The target is a Barstar (barnase inhibitor) domain-containing protein from an unclassified Olsenella.

Target sequence: MKKVELRESALGGPEELHALLARELGFPTYYGGNLSALADCLEELAAPTRITLEQDGSRRGDGSWFDRARAVIERSGIQNPTLEVVIHA

Starting nanobody, numbered sequentially along its chain: QVQLVESGGGSAQPGGSLRLSCAVSGSLSNLRRIGWFRQAPGKQRELVARIRVRRDKENYADSVKGRFTISRDNGWNTVYLQSNSLKPEDSAVYYCNVRLYDLENDYLNDYWGQGTQVTVSS

A model of the two together, with the target as the first chain:
């Protein structure tokens, strides 16, 4: 079981989120770092994976990028039974 | 705006076949995926089959693999699901789904049809 934690307060922006996920989950080197690419990679995960999102509202600037990423990750978990998504708000 | 209309549902005997169609209208800018999902009473909506447009790659749920085939016309105006060797467990409302990428906002917009009922007698 691979486990990854995404904490809203610890991520400075979407670039850090994409880099963390690509590194931890072994996305291809051509990974484009956008939510379309993220959804594709998450839906293709074959090994049991848990992504935990910690959304506590403690962030700098506009948080809408984290909300969008969370929604895409959540939707990907519905479409890939190998991926478990846990949301802590 | 994208609109999806499913058709081709109905009743079938076990072992029978149905061909579902999804008429797609509207702007398909940055089309990423077209798929079929289904929902039986009291169950969550589940993937049946999808085509990833950029890779032209099909994926099927294990429960339908070898029995169902997803296809489309060249313009992506119609998407089909050929459903063979039907079982009572295949009874559900079948939904067509289109996924577009909103480049400006870096987000995925999913569009759904109203659904078409498939009923396989036991």
């Amino acid at each position: 079981m691979k486990k990854v934690e995404l904490r809203e307060s610890a991520l400075g922006g979407p670039e850090e989120l994409h880099a963390l996920l690509a590194r931890e989950l072994g996305f291809p080197t051509y990974y484009g770092g956008n939510l379309s690419a993220l959804a594709d990679c998450l839906e293709e995960l074959a090994a049991p994976t848990r992504i935990t999102l910690e959304q506590d509202g403690s962030r700098r600037g506009d948080g809408s990028w984290f909300d969008r990423a969370r929604a895409v990750i959540e939707r990907s978990g519905i479409q890939n039974p190998t991926l478990e998504v846990v949301i802590h708000a | 705006q994208v609109q999806l209309v499913e058709s081709g549902g109905g009743s079938a005997q076990p072992g029978g076949s149905l061909r579902l169609s999804c008429a797609v209208s509207g702007s398909l800018s940055n089309l990423r995926r077209i798929g079929w999902f289904r929902q039986a009473p009291g169950k969550q909506r589940e993937l049946v089959a999808r085509i990833r447009v950029r890779r032209d790659k099909e994926n099927y749920a294990d429960s339908v693999k070898g029995r169902f085939t997803i296809s489309r016309d060249n313009g992506w105006n119609t998407v089909y699901l050929q459903s063979n060797s039907l079982k009572p467990e295949d009874s559900a409302v079948y939904y067509c789904n289109v996924r577009l990428y909103d480049l400006e906002n870096d987000y995925l917009n999913d569009y759904w049809g109203q659904g078409t009922q498939v009923t396989v007698s036991s």

Every structure and binding outcome here was computed, and none has been checked by experiment.

## Variant 1: positions 52 and 110

The first variant made two changes to the nanobody, Arg52→Lys in CDR2 and Asp110→Gly in CDR3. Arg52 had formed salt bridges with the target's Asp40, Glu43 and Glu44, while Asp110 had paired with the target's Arg75.

The predicted verdict was far worse binding, so the starting design remained the reference, the best design so far. No reliable bound arrangement emerged. Lysine keeps the charge but lacks arginine's broad hydrogen-bonding tip, and glycine cannot form a salt bridge, so either change could have been responsible.

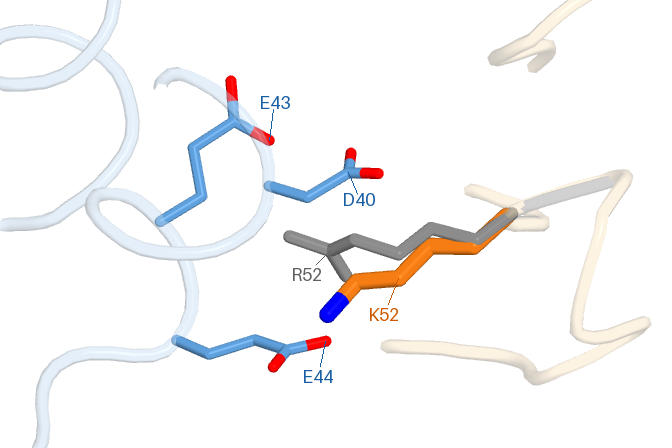
Arg52→Lys laid onto the earlier pose, with the old side chain in gray, the new one in orange, and target residues Asp40, Glu43 and Glu44 in blue. In every panel, a dashed line is a polar contact in that particular model; the text follows the consensus of the predictions, so the two can differ.

## Variant 2: positions 107 and 108

Tyr107→Phe and Leu108→Phe altered neighbours in CDR3. Tyr107 had rested against the target's Arg68, Ala71 and Val72 and hydrogen-bonded to Arg75. Leu108 had touched the target's Ser36 and Val72, with its backbone bonded to Arg75.

With both phenylalanines present, predicted binding appeared greatly diminished, and the nanobody could not be placed with confidence. A rigid ring may have fitted poorly where Leu108 sat, though neither change was tested separately.

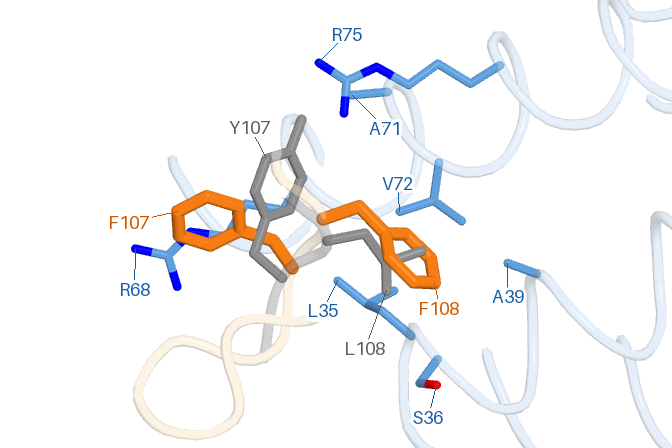
Tyr107→Phe and Leu108→Phe with target residues including Ser36, Arg68, Val72 and Arg75.

## Variant 3: positions 106 and 107

Next came Asp106→Ala and Tyr107→Thr. Asp106 had nestled against the target's Asn34 and Leu35, hydrogen-bonding to the Leu35 backbone, while Tyr107 had lain along the target helix bearing Arg68 and Arg75.

The pair seemed to cut modelled affinity sharply and left the binding geometry uncertain. Aspartate is well suited to accepting a backbone hydrogen bond at the start of a helix, where the target's Leu35 sits, so that loss plausibly contributed.

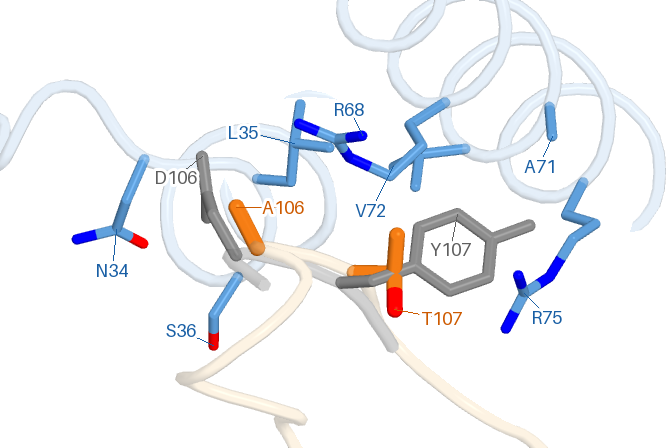
Asp106→Ala and Tyr107→Thr laid onto the earlier pose, near target residues Asn34, Leu35, Arg68 and Arg75.

## Variant 4: positions 33, 101, 106 and 109

This variant combined Arg33→Tyr in CDR1 with Tyr101→Met, Asp106→Glu and Asn109→Gly in CDR3. On the target, Arg33 had engaged Glu43 and Gln79, Tyr101 had touched Asn34 and Ser36, Asp106 had held Leu35, and Asn109 had grazed Arg75.

Predicted affinity was flagged as far lower, with no dependable complex to inspect. Glutamate's extra carbon might have misplaced the acid at position 106, but the other changes were suspects too.

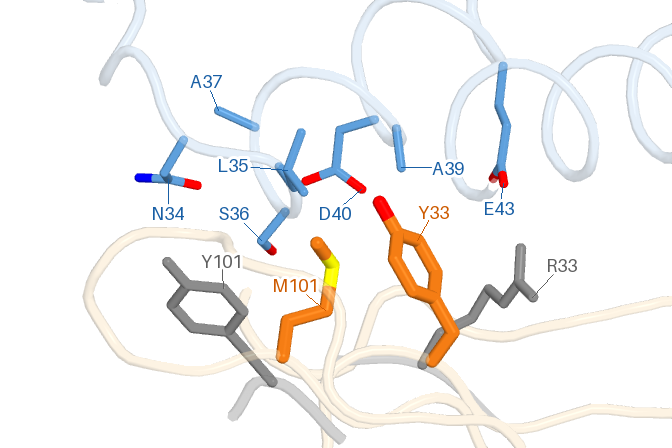
Arg33→Tyr and Tyr101→Met laid onto the earlier pose, near target residues Asn34, Ser36, Asp40 and Glu43.

## Variant 5: positions 33 and 107

Arg33→Gln replaced a residue that had salt-bridged to the target's Glu43 and hydrogen-bonded to Gln79. Tyr107→Leu replaced the ring that had touched the target's Arg68, Ala71, Val72 and Arg75.

The computed call was better binding, and this variant became the reference. Gln33 only brushed the target's Glu43 and Gln79, and Leu107 leaned on Arg68. The nanobody's Arg50 gained a hydrogen bond to target Gln79, while its Asn105 lost a backbone bond to target Arg68.

These thinner contacts did not explain the gain. One possibility is relief of charge crowding, since the nanobody's Arg33, Arg50, Arg52 and Arg99 had all converged on the same target glutamate.

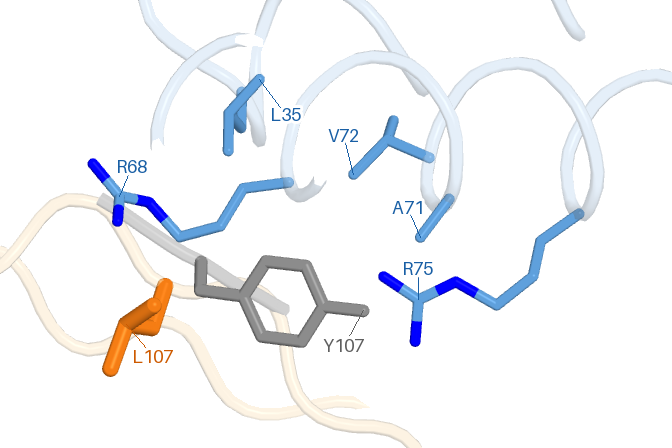
Tyr107→Leu with target residues Leu35, Arg68, Ala71, Val72 and Arg75.

## Variant 6: positions 101 and 106

Tyr101→Leu and Asp106→Val put aliphatic side chains into CDR3. Tyr101 had covered the target's Asn34 and Ser36, and Asp106 had bonded to its Leu35 backbone.

In their presence, modelled binding looked much weaker, and no convincing complex formed. Neither new side chain can hydrogen-bond, which probably suited this polar corner of the target poorly.

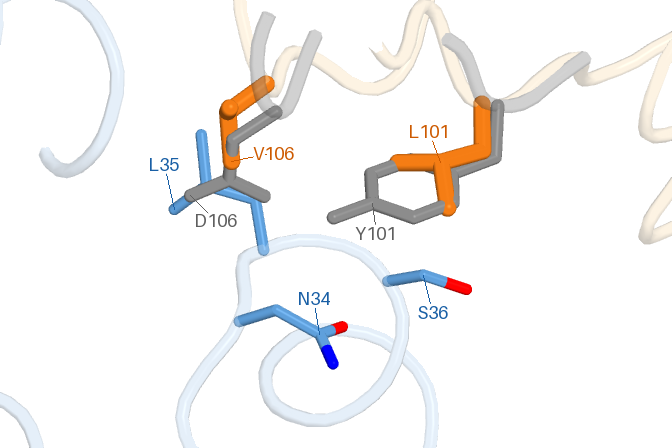
Tyr101→Leu and Asp106→Val laid onto the earlier pose, beside target residues Asn34, Leu35 and Ser36.

## Variant 7: positions 99, 106, 109 and 110

Arg99→Asn, Asp106→Asn, Asn109→Asp and Asp110→Met redistributed the charges of CDR3. Arg99 had paired with the target's Glu43, and Asp106 had held its Leu35. Asn109 had skimmed the target's Arg75, the salt-bridge partner of Asp110.

Together they seemed to lower predicted affinity severely. Without a trustworthy structure the cause stayed unclear, although removing the acids at 106 and 110 was a reasonable suspect. The new acid at 109 did not rescue the combination.

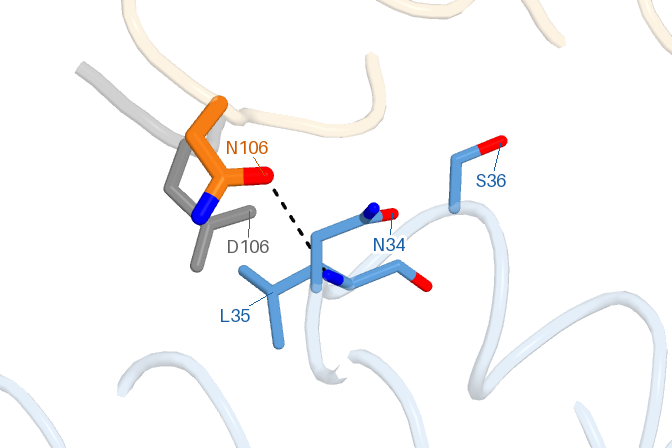
Asp106→Asn with target residues Asn34, Leu35 and Ser36.

## Variant 8: positions 29 and 55

Ser29→Phe changed a CDR1 residue with no lasting target contact. Arg55→Gly removed a CDR2 side chain that, in the current reference, formed salt bridges with the target's Asp40 and Glu44.

Predicted affinity registered as roughly flat, and the changes were not kept. Neither new residue held on to the target, but the nanobody's Arg32 picked up a salt bridge with Asp40. One arginine may simply have covered for another.

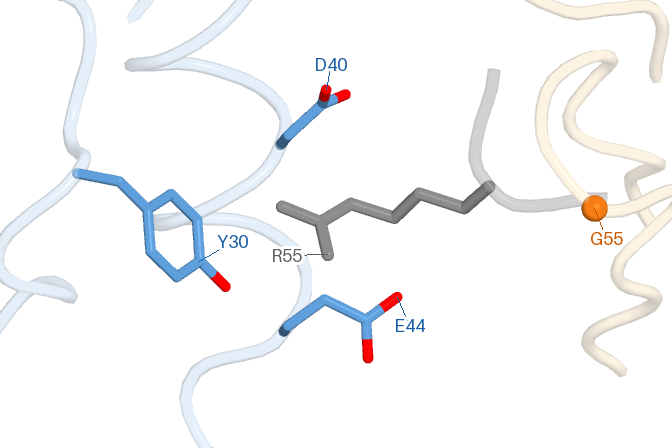
Arg55→Gly with target residues Tyr30, Asp40 and Glu44.

## Variant 9: positions 99, 101, 106 and 110

Arg99→Asn, Tyr101→Ser, Asp106→Phe and Asp110→Thr all fell in CDR3. The old residues' target partners had included Glu43, Ser36, Leu35 and Arg75, respectively.

The prediction came back far worse, with no settled placement for the nanobody. As in variant 7, both aspartates were gone, which may have loosened the loop's hold on both target helices.

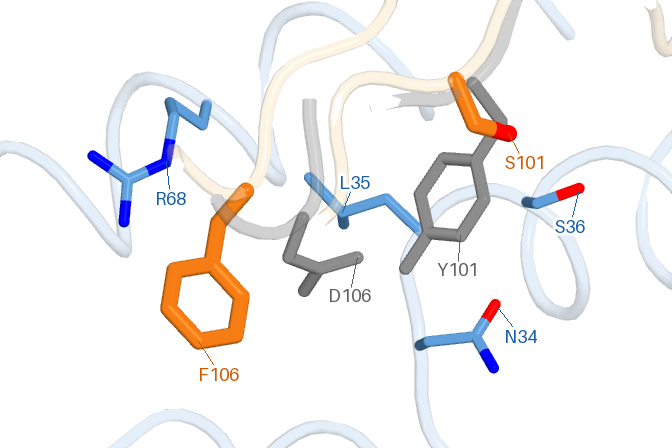
Asp106→Phe and Tyr101→Ser laid onto the earlier pose, with target residues Asn34, Leu35, Ser36 and Arg68.

## Variant 10: position 52

Arg52→Tyr was tried alone. In the reference, this arginine lay against the target's Glu44 and formed a salt bridge with it.

With tyrosine there, computed binding appeared greatly reduced, and the complex could not be modelled reliably. A neutral ring offers no countercharge to an acidic surface. Variant 1 had also fared badly with lysine here, so arginine's shape may matter too, though Asp110 was lost in that case as well.

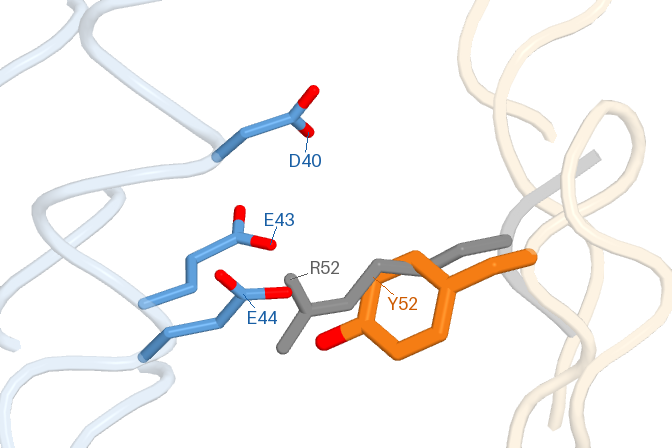
Arg52→Tyr with target residues Asp40, Glu43 and Glu44.

## Variant 11: positions 33 and 106

Gln33→Arg restored the original CDR1 residue, alongside Asp106→Gly. Gln33 had made only glancing contact with the target's Glu43 and Gln79, while Asp106 had sat against its Asn34 and Leu35.

The combination seemed to weaken expected affinity drastically and gave no credible binding mode. Glycine removed the carboxylate and may have made the loop floppier, while the returning arginine could have added a cost of its own.

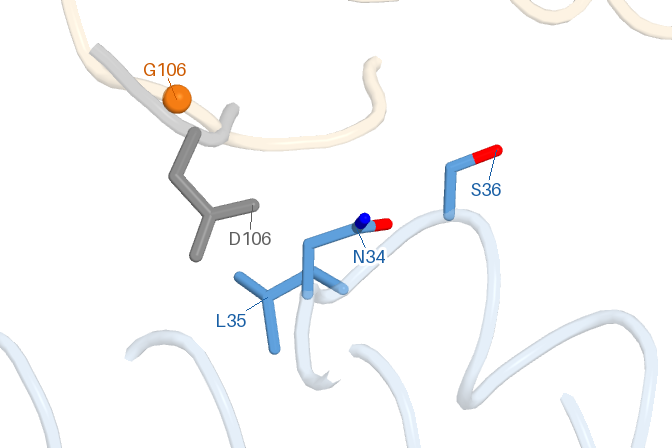
Asp106→Gly laid onto the earlier pose, beside target residues Asn34, Leu35 and Ser36.

## Variant 12: position 110

Asp110→Gly now appeared by itself, removing the side chain that had paired with the target's Arg75.

The affinity prediction pointed steeply down, and the nanobody's position became uncertain. This change alone was therefore enough to do large damage, probably through the lost salt bridge and perhaps also through glycine's flexibility.

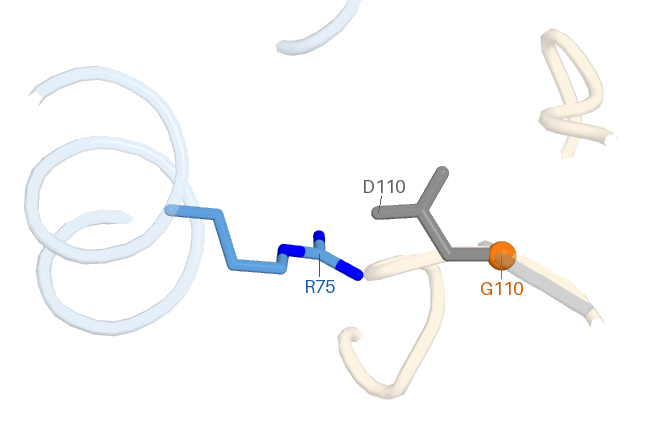
Asp110→Gly laid onto the earlier pose, next to target residue Arg75.

## Variant 13: position 99

Arg99→Gln neutralized a CDR3 residue that had formed a salt bridge with the target's Glu43 while sitting near its positively charged Arg75.

The predicted call was better binding, making this the new reference. Gln99 only grazed target Arg75. The nanobody's Arg32 gained salt bridges with target Asp40 and Glu43, and its framework Phe37 met target Ile78. In exchange, its Arg50 lost the bond to target Gln79, and at target Glu44 the Arg52 packing and Arg55 salt bridge disappeared.

Removing the repulsion with Arg75 likely helped, especially as Arg32 stepped in at Glu43. Asparagine had removed the same charge in variants 7 and 9, but any benefit there was presumably swamped by the accompanying changes.

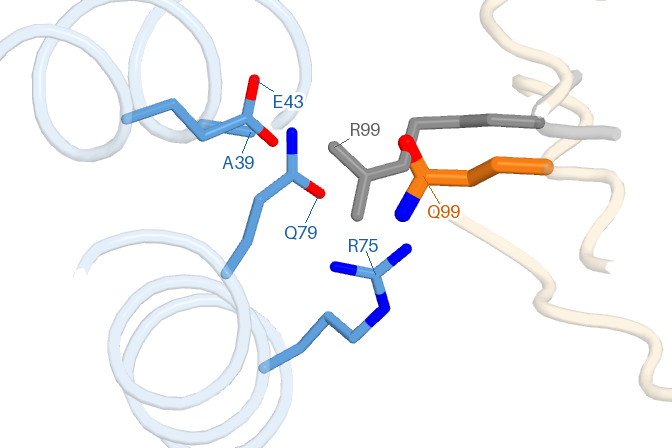
Arg99→Gln with target residues Ala39, Glu43, Arg75 and Gln79.

## Variant 14: position 101

Tyr101→Asp exchanged a CDR3 ring for a short acid. In the reference, the tyrosine rested on the target's Ser36.

With aspartate in place, modelled binding appeared diminished, and the reference stood. Asp101 hydrogen-bonded to Ser36, but the nanobody's Arg52 lost a salt bridge with target Asp40, and its Asp110 no longer pressed against target Arg75. In this setting, the new bond apparently did not cover those losses.

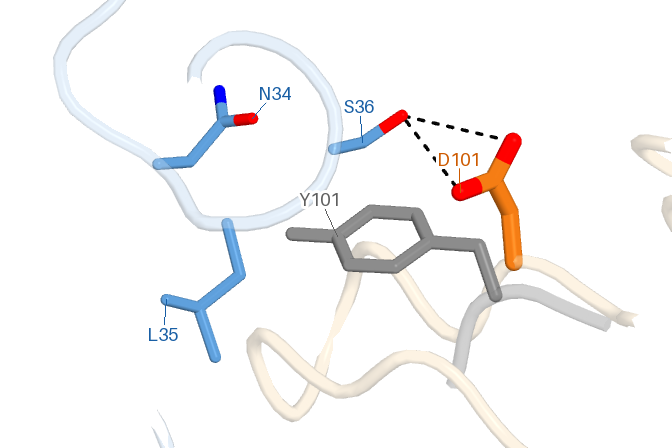
Tyr101→Asp with target residues Asn34, Leu35 and Ser36.

## Variant 15: positions 54, 101, 103 and 109

Tyr101→Asp returned, joined by Arg54→Ala in CDR2 and by Leu103→Ala and Asn109→Leu in CDR3. Of the old residues, only Tyr101 had steadily touched the target, at Ser36.

Predicted affinity was marked up, and all four changes entered the reference. Asp101 again bonded to Ser36, and the nanobody's framework Trp112 now lay against target Arg75. The other new residues made no lasting contact, yet comparison with variant 14 showed that as a group they turned a loss into a gain. They may have acted indirectly, through loop shape or overall charge.

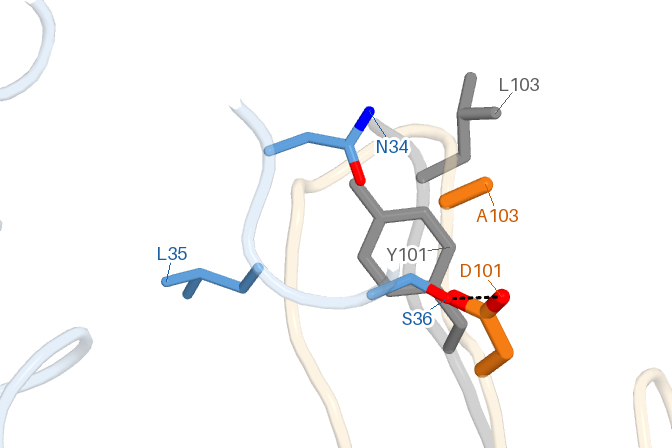
Tyr101→Asp and Leu103→Ala with target residues Asn34, Leu35 and Ser36.

## Variant 16: positions 33, 55, 58 and 99

This variant carried Gln33→Arg, Arg55→Asp, Glu58→Thr and Gln99→Glu. Gln33 had hydrogen-bonded to the target's Gln79, and Gln99 had lightly touched its Glu43 and Arg75. Neither CDR2 residue, Arg55 or Glu58, had a steady target partner.

The set seemed to reduce computed affinity greatly and was dropped. Arg33 formed salt bridges with target Asp40 and Glu43, and Glu99 with target Arg75. The nanobody's Arg32 and Arg50 also gained hydrogen bonds to target Ser36 and Gln79, respectively.

However, Arg32 let go of target Glu43, and the framework's Phe37 and Trp112 came off target Ile78 and Arg75. Pairing charges means stripping water from them, so the new bridges may have been worth less than the lost packing.

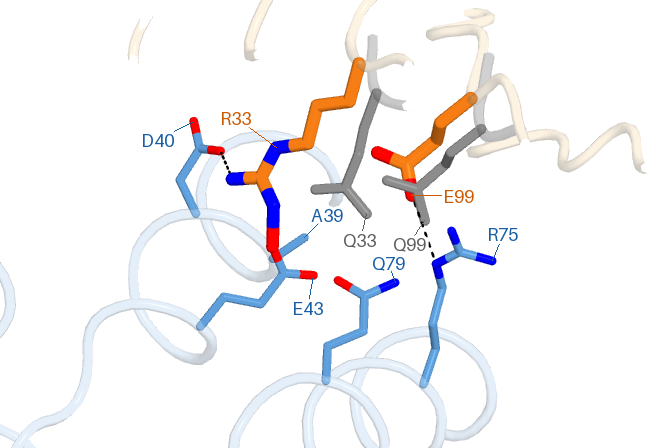
Gln33→Arg and Gln99→Glu with target residues Ala39, Asp40, Glu43, Arg75 and Gln79.

## The best design

Variant 15 was the best overall, with a confidently modelled interface and far better predicted binding than the start. It carried Arg33→Gln, Arg54→Ala, Arg99→Gln, Tyr101→Asp, Leu103→Ala, Tyr107→Leu and Asn109→Leu.

Final sequence: QVQLVESGGGSAQPGGSLRLSCAVSGSLSNLRQIGWFRQAPGKQRELVARIRVARDKENYADSVKGRFTISRDNGWNTVYLQSNSLKPEDSAVYYCNVQLDDAENDLLLDYWGQGTQVTVSS

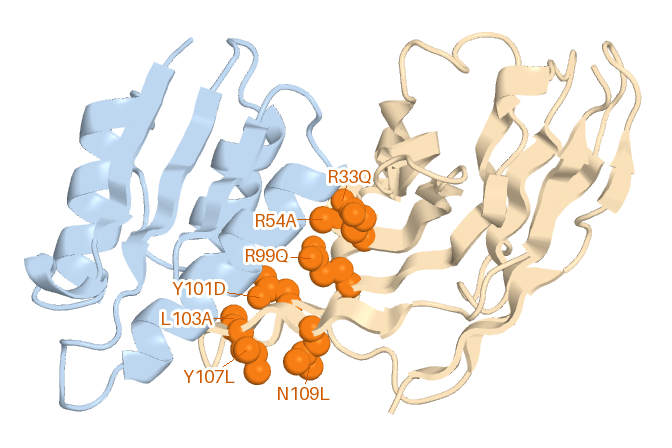
The final complex, with the target in pale blue, the nanobody in pale orange, and side chains that differ from the start as orange spheres.

## What this target wants from a binder

The predictions favor charges matched to their local surroundings. The target's acidic patch around Asp40 and Glu43 was served by the nanobody's Arg32, Arg50 and Arg52, and the target's Arg75 by Asp110. Single changes gave the clearest support for arginine at 52, aspartate at 110 and neutral glutamine at 99. Glutamine also looked preferable to arginine at 33, though it was never isolated.

They also favor keeping the nanobody's Asp106 against the target's Leu35 backbone. Every variant that replaced it fared far worse, always alongside other changes. Nonpolar contact came from leucines at 107 and 108, on target Arg68, Ser36 and Val72, and from framework Phe37, Leu47 and Trp112, around target Arg75, Ile78 and Gln79. Aspartate at 101 paid off only with supporting changes.

The predictions argue against stripping the acids from 106 and 110, putting a positive charge at 99 beside the target's Arg75, or trading framework packing for extra salt bridges.